# Side-chain variants of a minibinder to the dehydratase medium subunit

The target is the dehydratase medium subunit from Eubacteriales.

Target sequence: MIIKSYDLDTPSIYVIHCNDIGLENFKEILWGIEEECIPYKVENSEIEISECLSHEASLKSKLGIGIGISSEKITLTTSKLDENSPLITIDINDDYDELRCLGSNGARLVKGIELKNLGG

Starting binder sequence: SSKKLSILRYLRVMADNFLDNLGNPQVLKNAAKFLSSDNFKYYLKILQAAAEDPDEEDFDEDVKKKFKALKKSIKYLKKEVKKRLAELAQ

Backbone model:
């Protein structure tokens, strides 16, 4: 348990999860973001729909990047995309490499560099 | 969900991000690298094949219009990146 060096106003990726999903289920996503050296903030929500969560997250993010985590799936999106059309969707039960890759890709969008593993 | 639609959205997002930040030399460098990459060329080929396939269920007329707009944006982006990188080298 270490508080990150970022202050509260640091432009950050937002990760919003529904209340039923604990940190242990998605911490690999956060490690993926950290590997790319981009700040993030985590919030919980009463909303249970991943696409709604990620869209809301992208609007809160000054970097325009949001990740939404529901009991069934995880979505990564930007504020420029419609709520119903997230950029990437994965299953919450996908392996840890997939979760980490999604987080890394959120940060790579911020950097403006090519995403990993998109399209195979 | 459709992999081709995800590719289209990705390229749209990347193109817009580059176009919005053409005044930044690092963005120009990243754009040049991206536009010359094998993956970018492959993605365009996938989308073009989908647009030409009459049996492609995910590429309706609305999606085809979006792809046409993306191609125009990429053409303009390539021109601007080349021009501005040449200006920086002077």
């Amino acid at each position: 348990m270490i508080i990150k060096s970022y202050d509260l106003d640091t432009p950050s990726i937002y990760v919003i999860h529904c209340n039923d999903i604990g940190l242990e289920n998605f911490k690999e996503i956060l490690w993926g973001i950290e590997e790319e050296c981009i700040p993030y903030k985590v919030e919980n929500s009463e909303i249970e729909i991943s696409e709604c969560l990620s869209h809301e997250a992208s609007l809160k993010s000054k970097l325009g990047i949001g990740i939404g985590i529901s009991s069934e799936k995880i979505t990564l999106t930007t504020s420029k995309l419609d709520e119903n059309s997230p950029l990437i969707t994965i299953d919450i039960n996908d392996d840890y490499d997939e979760l980490r890759c999604l987080g890394s890709n959120g940060a790579r969008l911020v950097k403006g560099i090519e995403l990993k593993n998109l399209g195979g | 969900s459709s992999k081709k639609l995800s590719i289209l959205r990705y390229l749209r997002v990347m193109a817009d991000n580059f176009l919005d930040n053409l005044g930044n030399p690092q963005v120009l460098k990243n754009a040049a690298k991206f536009l010359s990459s094998d993956n970018f060329k492959y993605y365009l080929k996938i989308l073009q094949a989908a647009a030409e396939d009459p049996d492609e269920e995910d590429f309706d007329e609305d999606v085809k219009k979006k792809f046409k707009a993306l191609k125009k944006s990429i053409k303009y982006l390539k021109k601007e990146v080349k021009k501005r990188l040449a200006e920086l080298a002077q």

Every structure and binding outcome described here is a computational prediction, not a measurement.

## Binder helices 1 and 3 against the target loops

Adding p.Arg9Glu to the starting binder, the initial reference, should make binding much weaker. Binder Arg9, in helix 1, rests against target Ser85 and hydrogen-bonds to the backbone of target Pro86, whereas the mutant cannot be placed reliably on the target. Glutamate is shorter, oppositely charged and unable to donate a hydrogen bond to a backbone carbonyl, any of which could contribute.

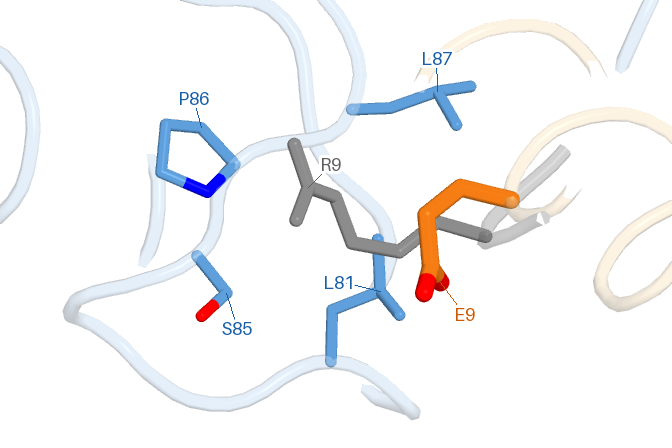
The p.Arg9Glu change, with the old side chain in gray, the new one in orange, and target Leu81, Ser85, Pro86 and Leu87 in blue. These views use one predicted model apiece and draw its polar contacts as dashes; the text counts only contacts that most of the models share.

The binder is next modified through p.Tyr43Ser, and its predicted affinity falls sharply. From helix 3, binder Tyr43 hydrogen-bonds to the backbone of target Leu118; with serine, no dependable arrangement of the complex emerges. Serine keeps a hydroxyl group but probably lacks the reach and bulk of the ring.

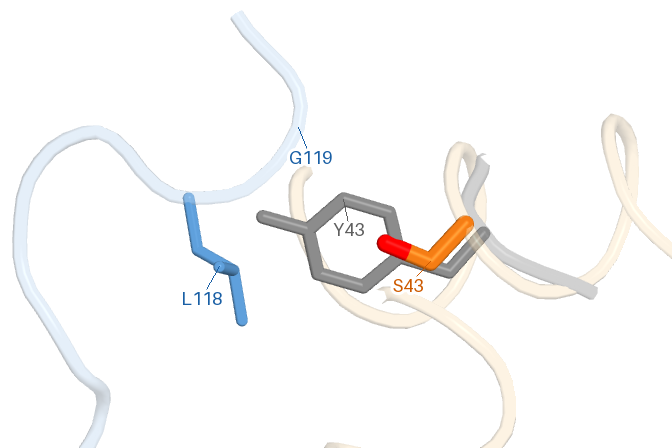
Binder change p.Tyr43Ser beside target Leu118 and Gly119.

When p.Arg9Ser is modeled, the complex is destabilized. The arginine contacts with target Ser85 and Pro86 again give way to an uncertain binding mode. Because serine is neutral, the loss of arginine appears costly even when no negative charge is introduced.

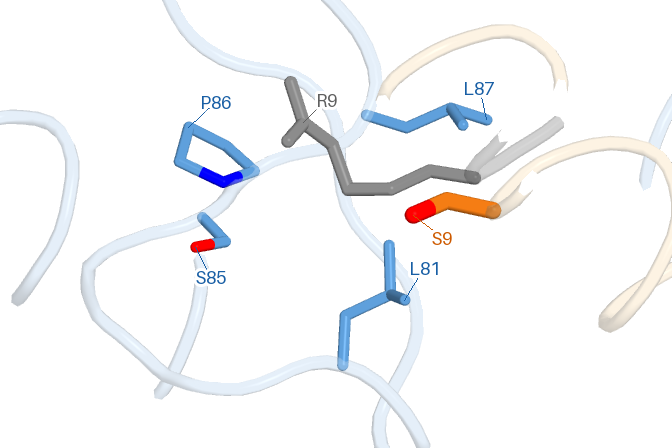
Binder change p.Arg9Ser with target Leu81, Ser85, Pro86 and Leu87.

In silico, p.Phe18Tyr should raise affinity for the target. Binder Phe18, in helix 1, only grazes target Gly112, while tyrosine packs against this loop residue and hydrogen-bonds to its backbone. Glycine leaves its main chain accessible, which plausibly suits a hydroxyl at the tip of a rigid ring. This mutant becomes the reference.

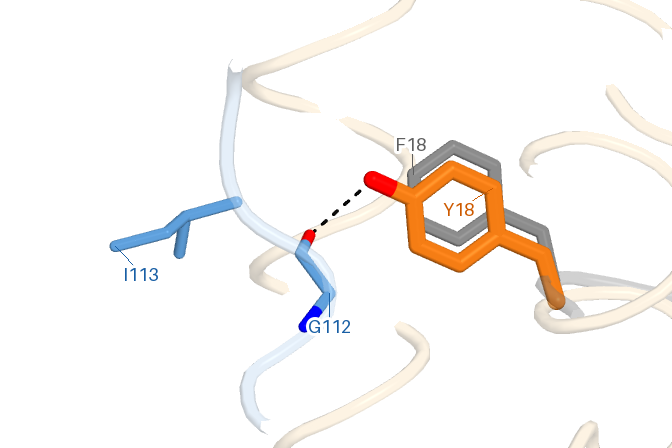
Binder change p.Phe18Tyr next to target Gly112 and Ile113.

With p.Tyr43Ile, the binder is expected to hold the target far less avidly. In the current reference, binder Tyr43 makes only marginal contact with target Leu118, yet isoleucine leaves the placement of the binder in doubt. So light a contact does not explain the size of the loss, although the ring may also support the binder's fold.

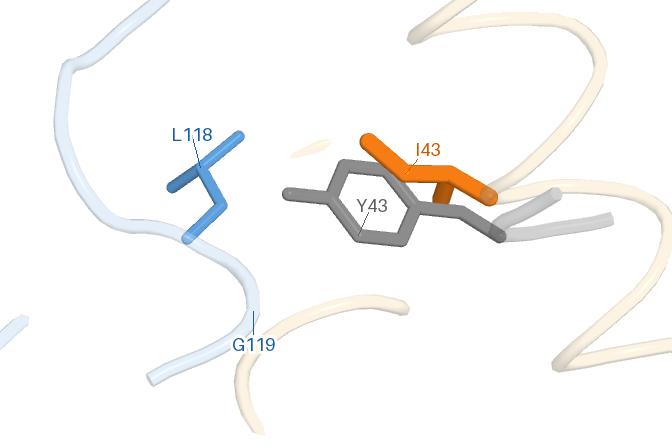
Binder change p.Tyr43Ile near target Leu118 and Gly119.

Introducing p.Lys3Glu should weaken predicted binding. Binder Lys3, early in helix 1, has no persistent partner on the target in this reference. Glutamate brushes target Gly119, and binder Asn30 gains packing against target Ile113. These additions do not account for the decline, and lysine is retained.

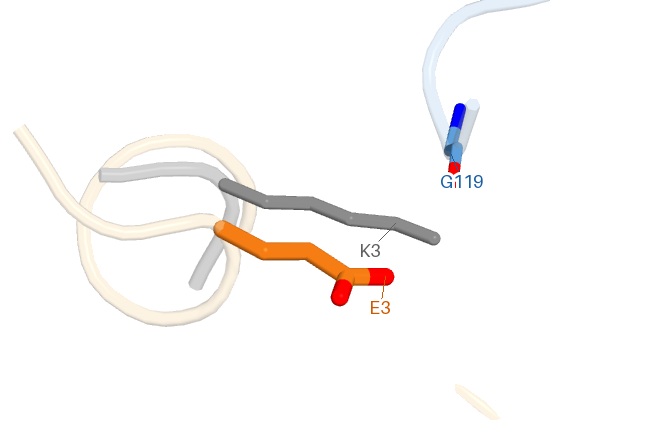
Binder change p.Lys3Glu alongside target Gly119.

## Target Glu114 and the surrounding surface

Through p.Asn39Lys the binder acquires a positive charge in helix 3, and its computed affinity drops steeply. Binder Asn39 lies against target Glu114 and hydrogen-bonds to it. Lysine preserves the packing and forms a salt bridge instead, while binder Asn30 again meets target Ile113. The contacts look favorable, so the cause is unclear; desolvating and ordering a long, charged side chain may cost more than the ion pair returns.

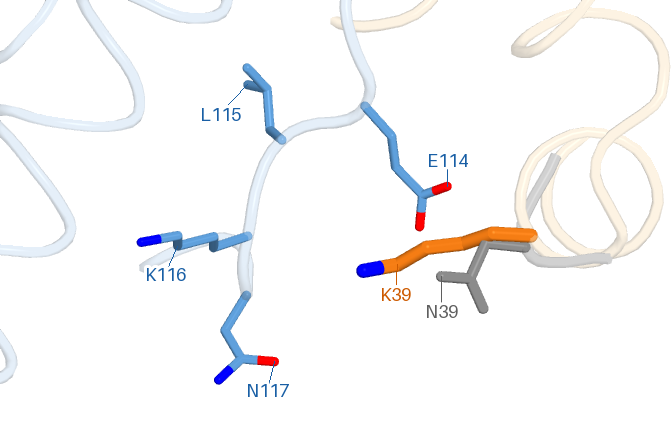
Binder change p.Asn39Lys with target Glu114, Leu115, Lys116 and Asn117.

When p.Ser37Gly is modeled, the stability of the complex is essentially unaffected. Ser37, in a binder loop, has a faint contact with target Glu114 that glycine does not maintain, and binder Met14 also loses its packing against target Gly112. Neither contact seems decisive here, and the reference keeps serine.

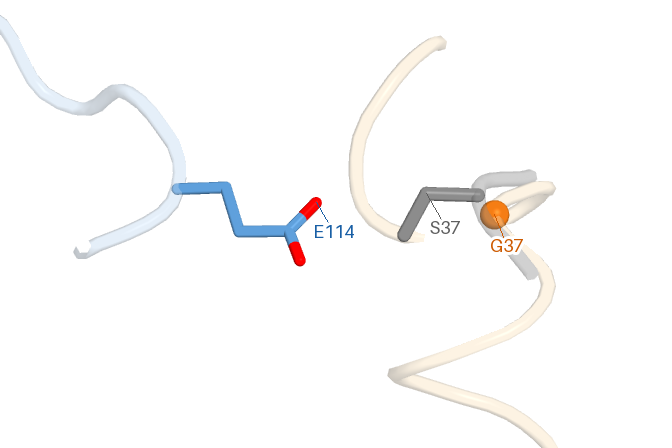
Binder change p.Ser37Gly near target Glu114.

In silico, p.Tyr43Lys should lower affinity. Lysine hydrogen-bonds to the backbone of target Leu118, which the reference tyrosine only skims, but the hydrogen bond between binder Asn39 and target Glu114 disappears. The exchange may be a poor one, though the new bond could explain why the penalty is milder than with serine or isoleucine.

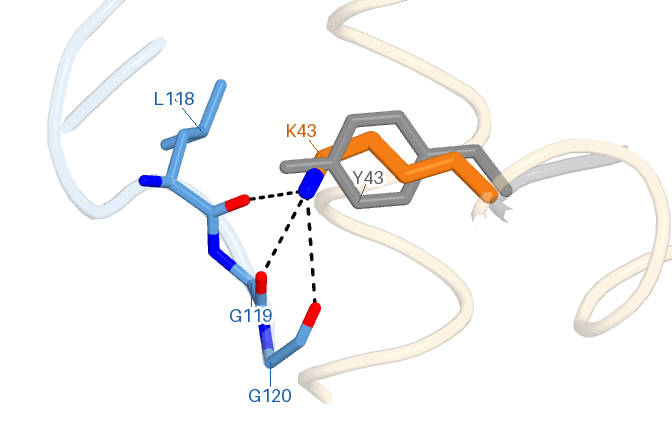
Binder change p.Tyr43Lys beside target Leu118, Gly119 and Gly120.

With p.Asn39Asp, the binder is predicted to engage the target much less avidly. Binder Asn39 offers target Glu114 both packing and a hydrogen bond, whereas aspartate yields no trustworthy model of the complex. The two side chains are nearly the same shape, so the likely cause is the replacement of an amide donor by a negative charge facing another carboxylate.

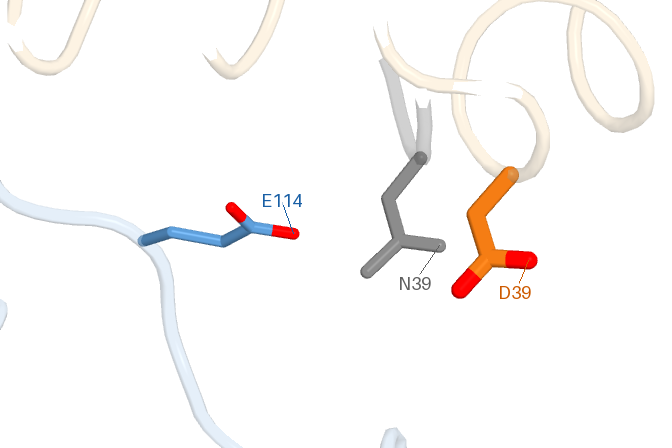
Binder change p.Asn39Asp opposite target Glu114.

Adding p.Arg9Phe should make modeled binding far weaker. Binder Arg9 lies against target Ser85 in this reference, and with phenylalanine the binding mode is unresolved. Taken with the glutamate and serine mutants, this suggests that the site prefers a long, flexible, positively charged donor, for which bulk alone is no substitute.

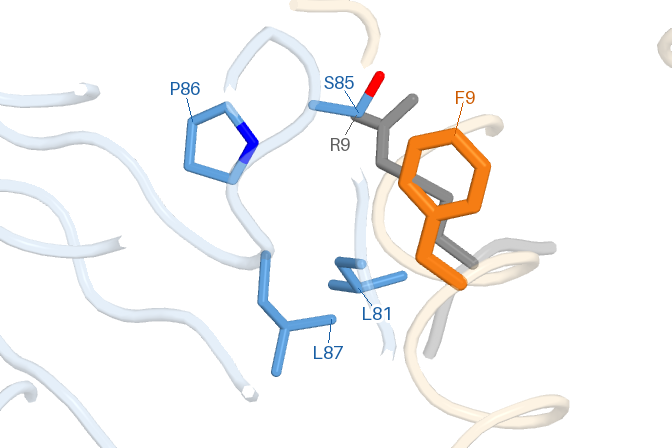
Binder change p.Arg9Phe with target Leu81, Ser85, Pro86 and Leu87.

Helix 2 is modified through p.Phe34Ile, and the binder's predicted affinity falls greatly. Binder Phe34 rests on target Glu114, while isoleucine touches both target Ile113 and Glu114. Elsewhere, however, binder Tyr10 loses its hydrogen bond to the backbone of target Leu115, and binder Met14 no longer packs against target Gly112. The branched side chain may alter how helix 1 sits on the target. The reference still carries only p.Phe18Tyr.

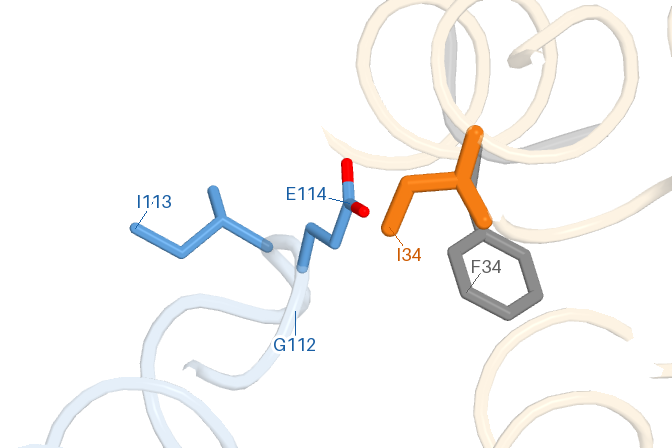
Binder change p.Phe34Ile next to target Gly112, Ile113 and Glu114.

## The target loop at Gly112

When p.Val27Met is modeled, the complex is strongly stabilized. Binder Val27, in helix 2, makes no lasting contact with the target, but methionine reaches target Gly112 and packs against it. Binder Asn17 also gains a hydrogen bond to the backbone of target Leu109. The longer, flexible side chain probably fills space that valine cannot reach and may help seat helix 1. This mutant becomes the reference, carrying p.Phe18Tyr + p.Val27Met.

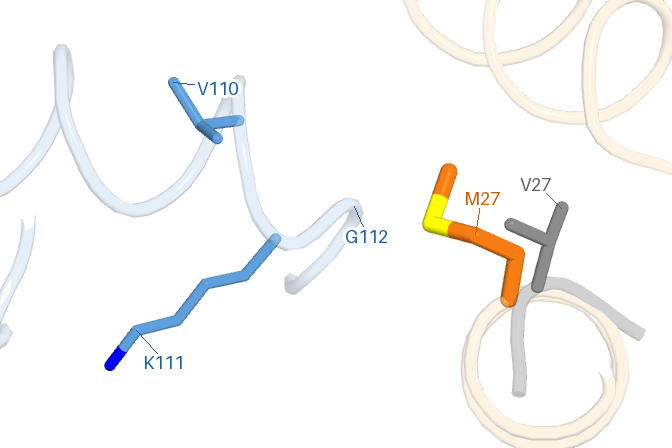
Binder change p.Val27Met with target Val110, Lys111 and Gly112.

In silico, the reversion p.Tyr18Phe should reduce affinity. Phenylalanine still packs against target Gly112 but cannot form the hydrogen bond to its backbone. As the two residues differ only by a hydroxyl, the comparison points to that bond as the source of tyrosine's advantage. Binder Tyr18 stays.

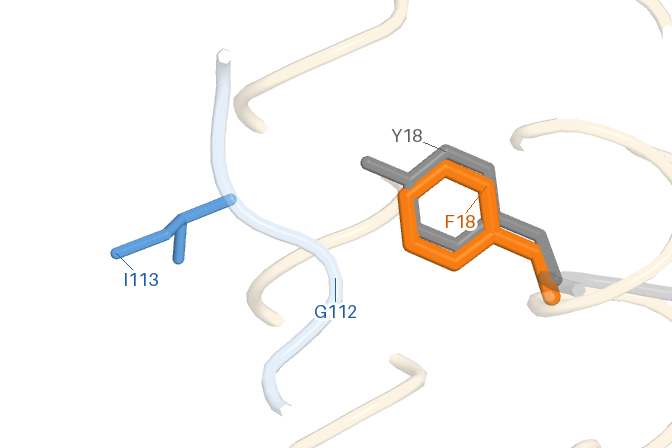
Binder change p.Tyr18Phe beside target Gly112 and Ile113.

## Binder helix 1 along target Lys80 and Leu87

With p.Asp20Ile, the model suggests that the binder may well bind less avidly. Binder Asp20 forms a salt bridge with Lys80, in a target loop, whereas isoleucine scarcely meets that residue. A hydrocarbon side chain offers nothing to the lysine's ammonium group, which is a likely reason for the decline.

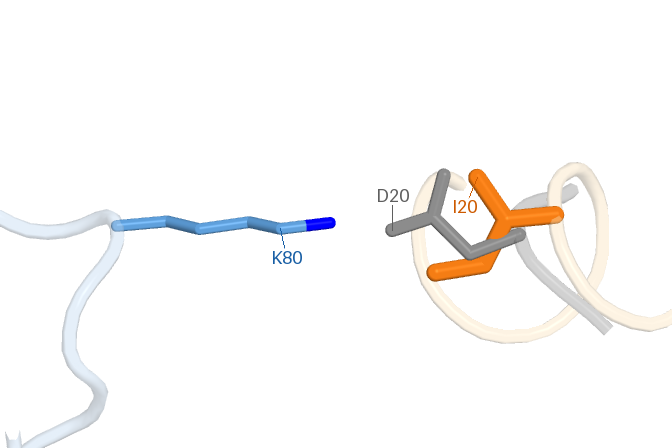
Binder change p.Asp20Ile opposite target Lys80.

Introducing p.Asp20Trp is expected to make binding weaker. The salt bridge to target Lys80 is lost, and tryptophan, despite its size, finds no consistent contact in its place. Both changes at this position suggest that complementary charge is worth more here than hydrophobic surface, and aspartate is kept.

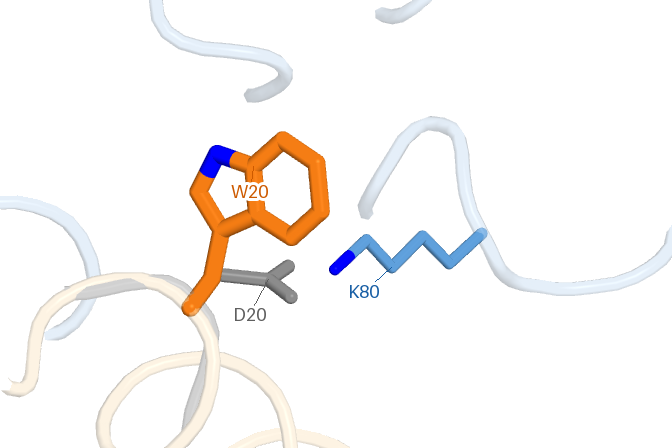
Binder change p.Asp20Trp near target Lys80.

The binder is altered through p.Asp16Ser, and its computed affinity holds about steady. Binder Asp16 is only in glancing contact with target Lys80, while serine packs against it and hydrogen-bonds to it through both backbone and side chain. These gains may be offset by the loss of a negative charge near the lysine. The change is not carried forward.

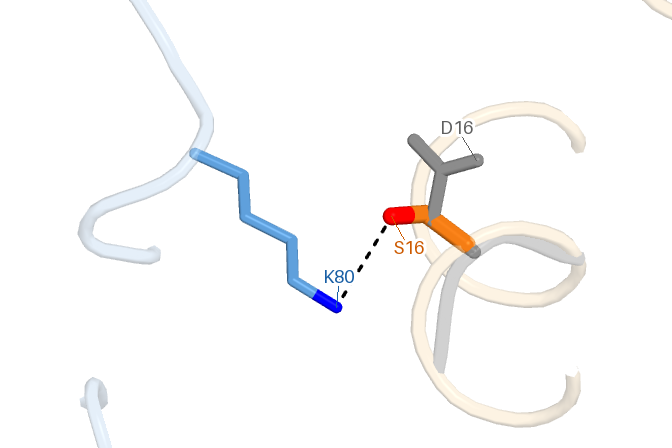
Binder change p.Asp16Ser alongside target Lys80.

When p.Ser6Gln is modeled, the complex is stabilized. Binder Ser6 has no regular contact with the target, whereas glutamine hydrogen-bonds to the backbone of Leu87, in a target strand, and lies against target Leu118. Binder Arg9 also gains packing against target Leu81, as does binder Asp16 against target Lys80. The added length presumably lets a polar group span a gap too wide for serine. The change is kept.

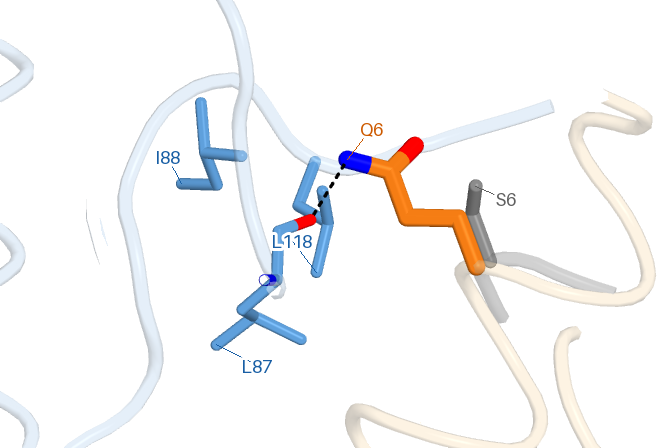
Binder change p.Ser6Gln with target Leu87, Ile88 and Leu118.

## The interface as a whole

The best design in the series carries p.Ser6Gln + p.Phe18Tyr + p.Val27Met. Its interface is modeled with confidence, and it is predicted to bind far better than the starting binder.

Final binder sequence: SSKKLQILRYLRVMADNYLDNLGNPQMLKNAAKFLSSDNFKYYLKILQAAAEDPDEEDFDEDVKKKFKALKKSIKYLKKEVKKRLAELAQ

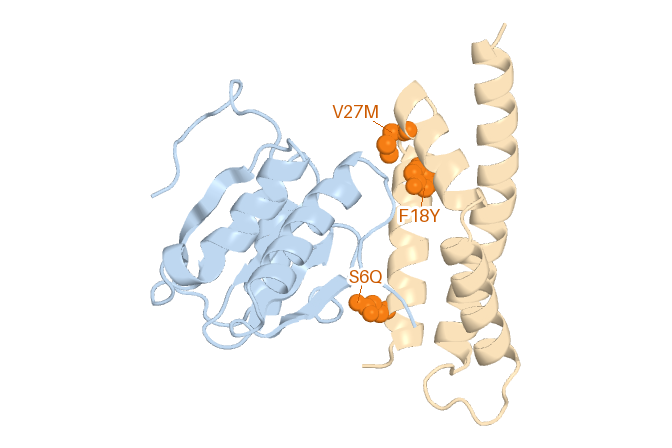
The final complex, with the target in pale blue, the binder in pale orange and the side chains that differ from the start as orange spheres.

The predictions favor a binder whose side chains reach the target's backbone. In the final model, binder Gln6, Arg9, Tyr18 and Tyr43 hydrogen-bond to the main chain of target Leu87, Pro86, Gly112 and Leu118, respectively. Among the residues compared, these binder positions prefer a long amide at 6, arginine at 9, and a hydroxyl-bearing ring at 18 and 43. Binder Tyr10, Asn17 and Asn30 add backbone hydrogen bonds, and binder Val13 and Met14 add packing, but no mutant tests these positions directly.

Along the target loop from Gly112 to Glu114, the models favor a long, flexible hydrophobic residue at binder position 27, an aromatic ring at 34 and a neutral amide at 39. Target Lys80 is best met by an acidic residue at binder position 20. Binder positions 16 and 37 appear more permissive, tolerating serine and glycine, respectively.

The predictions argue against replacing binder Arg9 or Tyr43, and against giving the binder a charge of either sign at 39, isoleucine at 34, a hydrophobic residue at 20 or glutamate at 3. A new contact does not by itself mean tighter predicted binding: the favored changes all extend a side chain that had little or no contact with the target, while leaving the established interactions intact.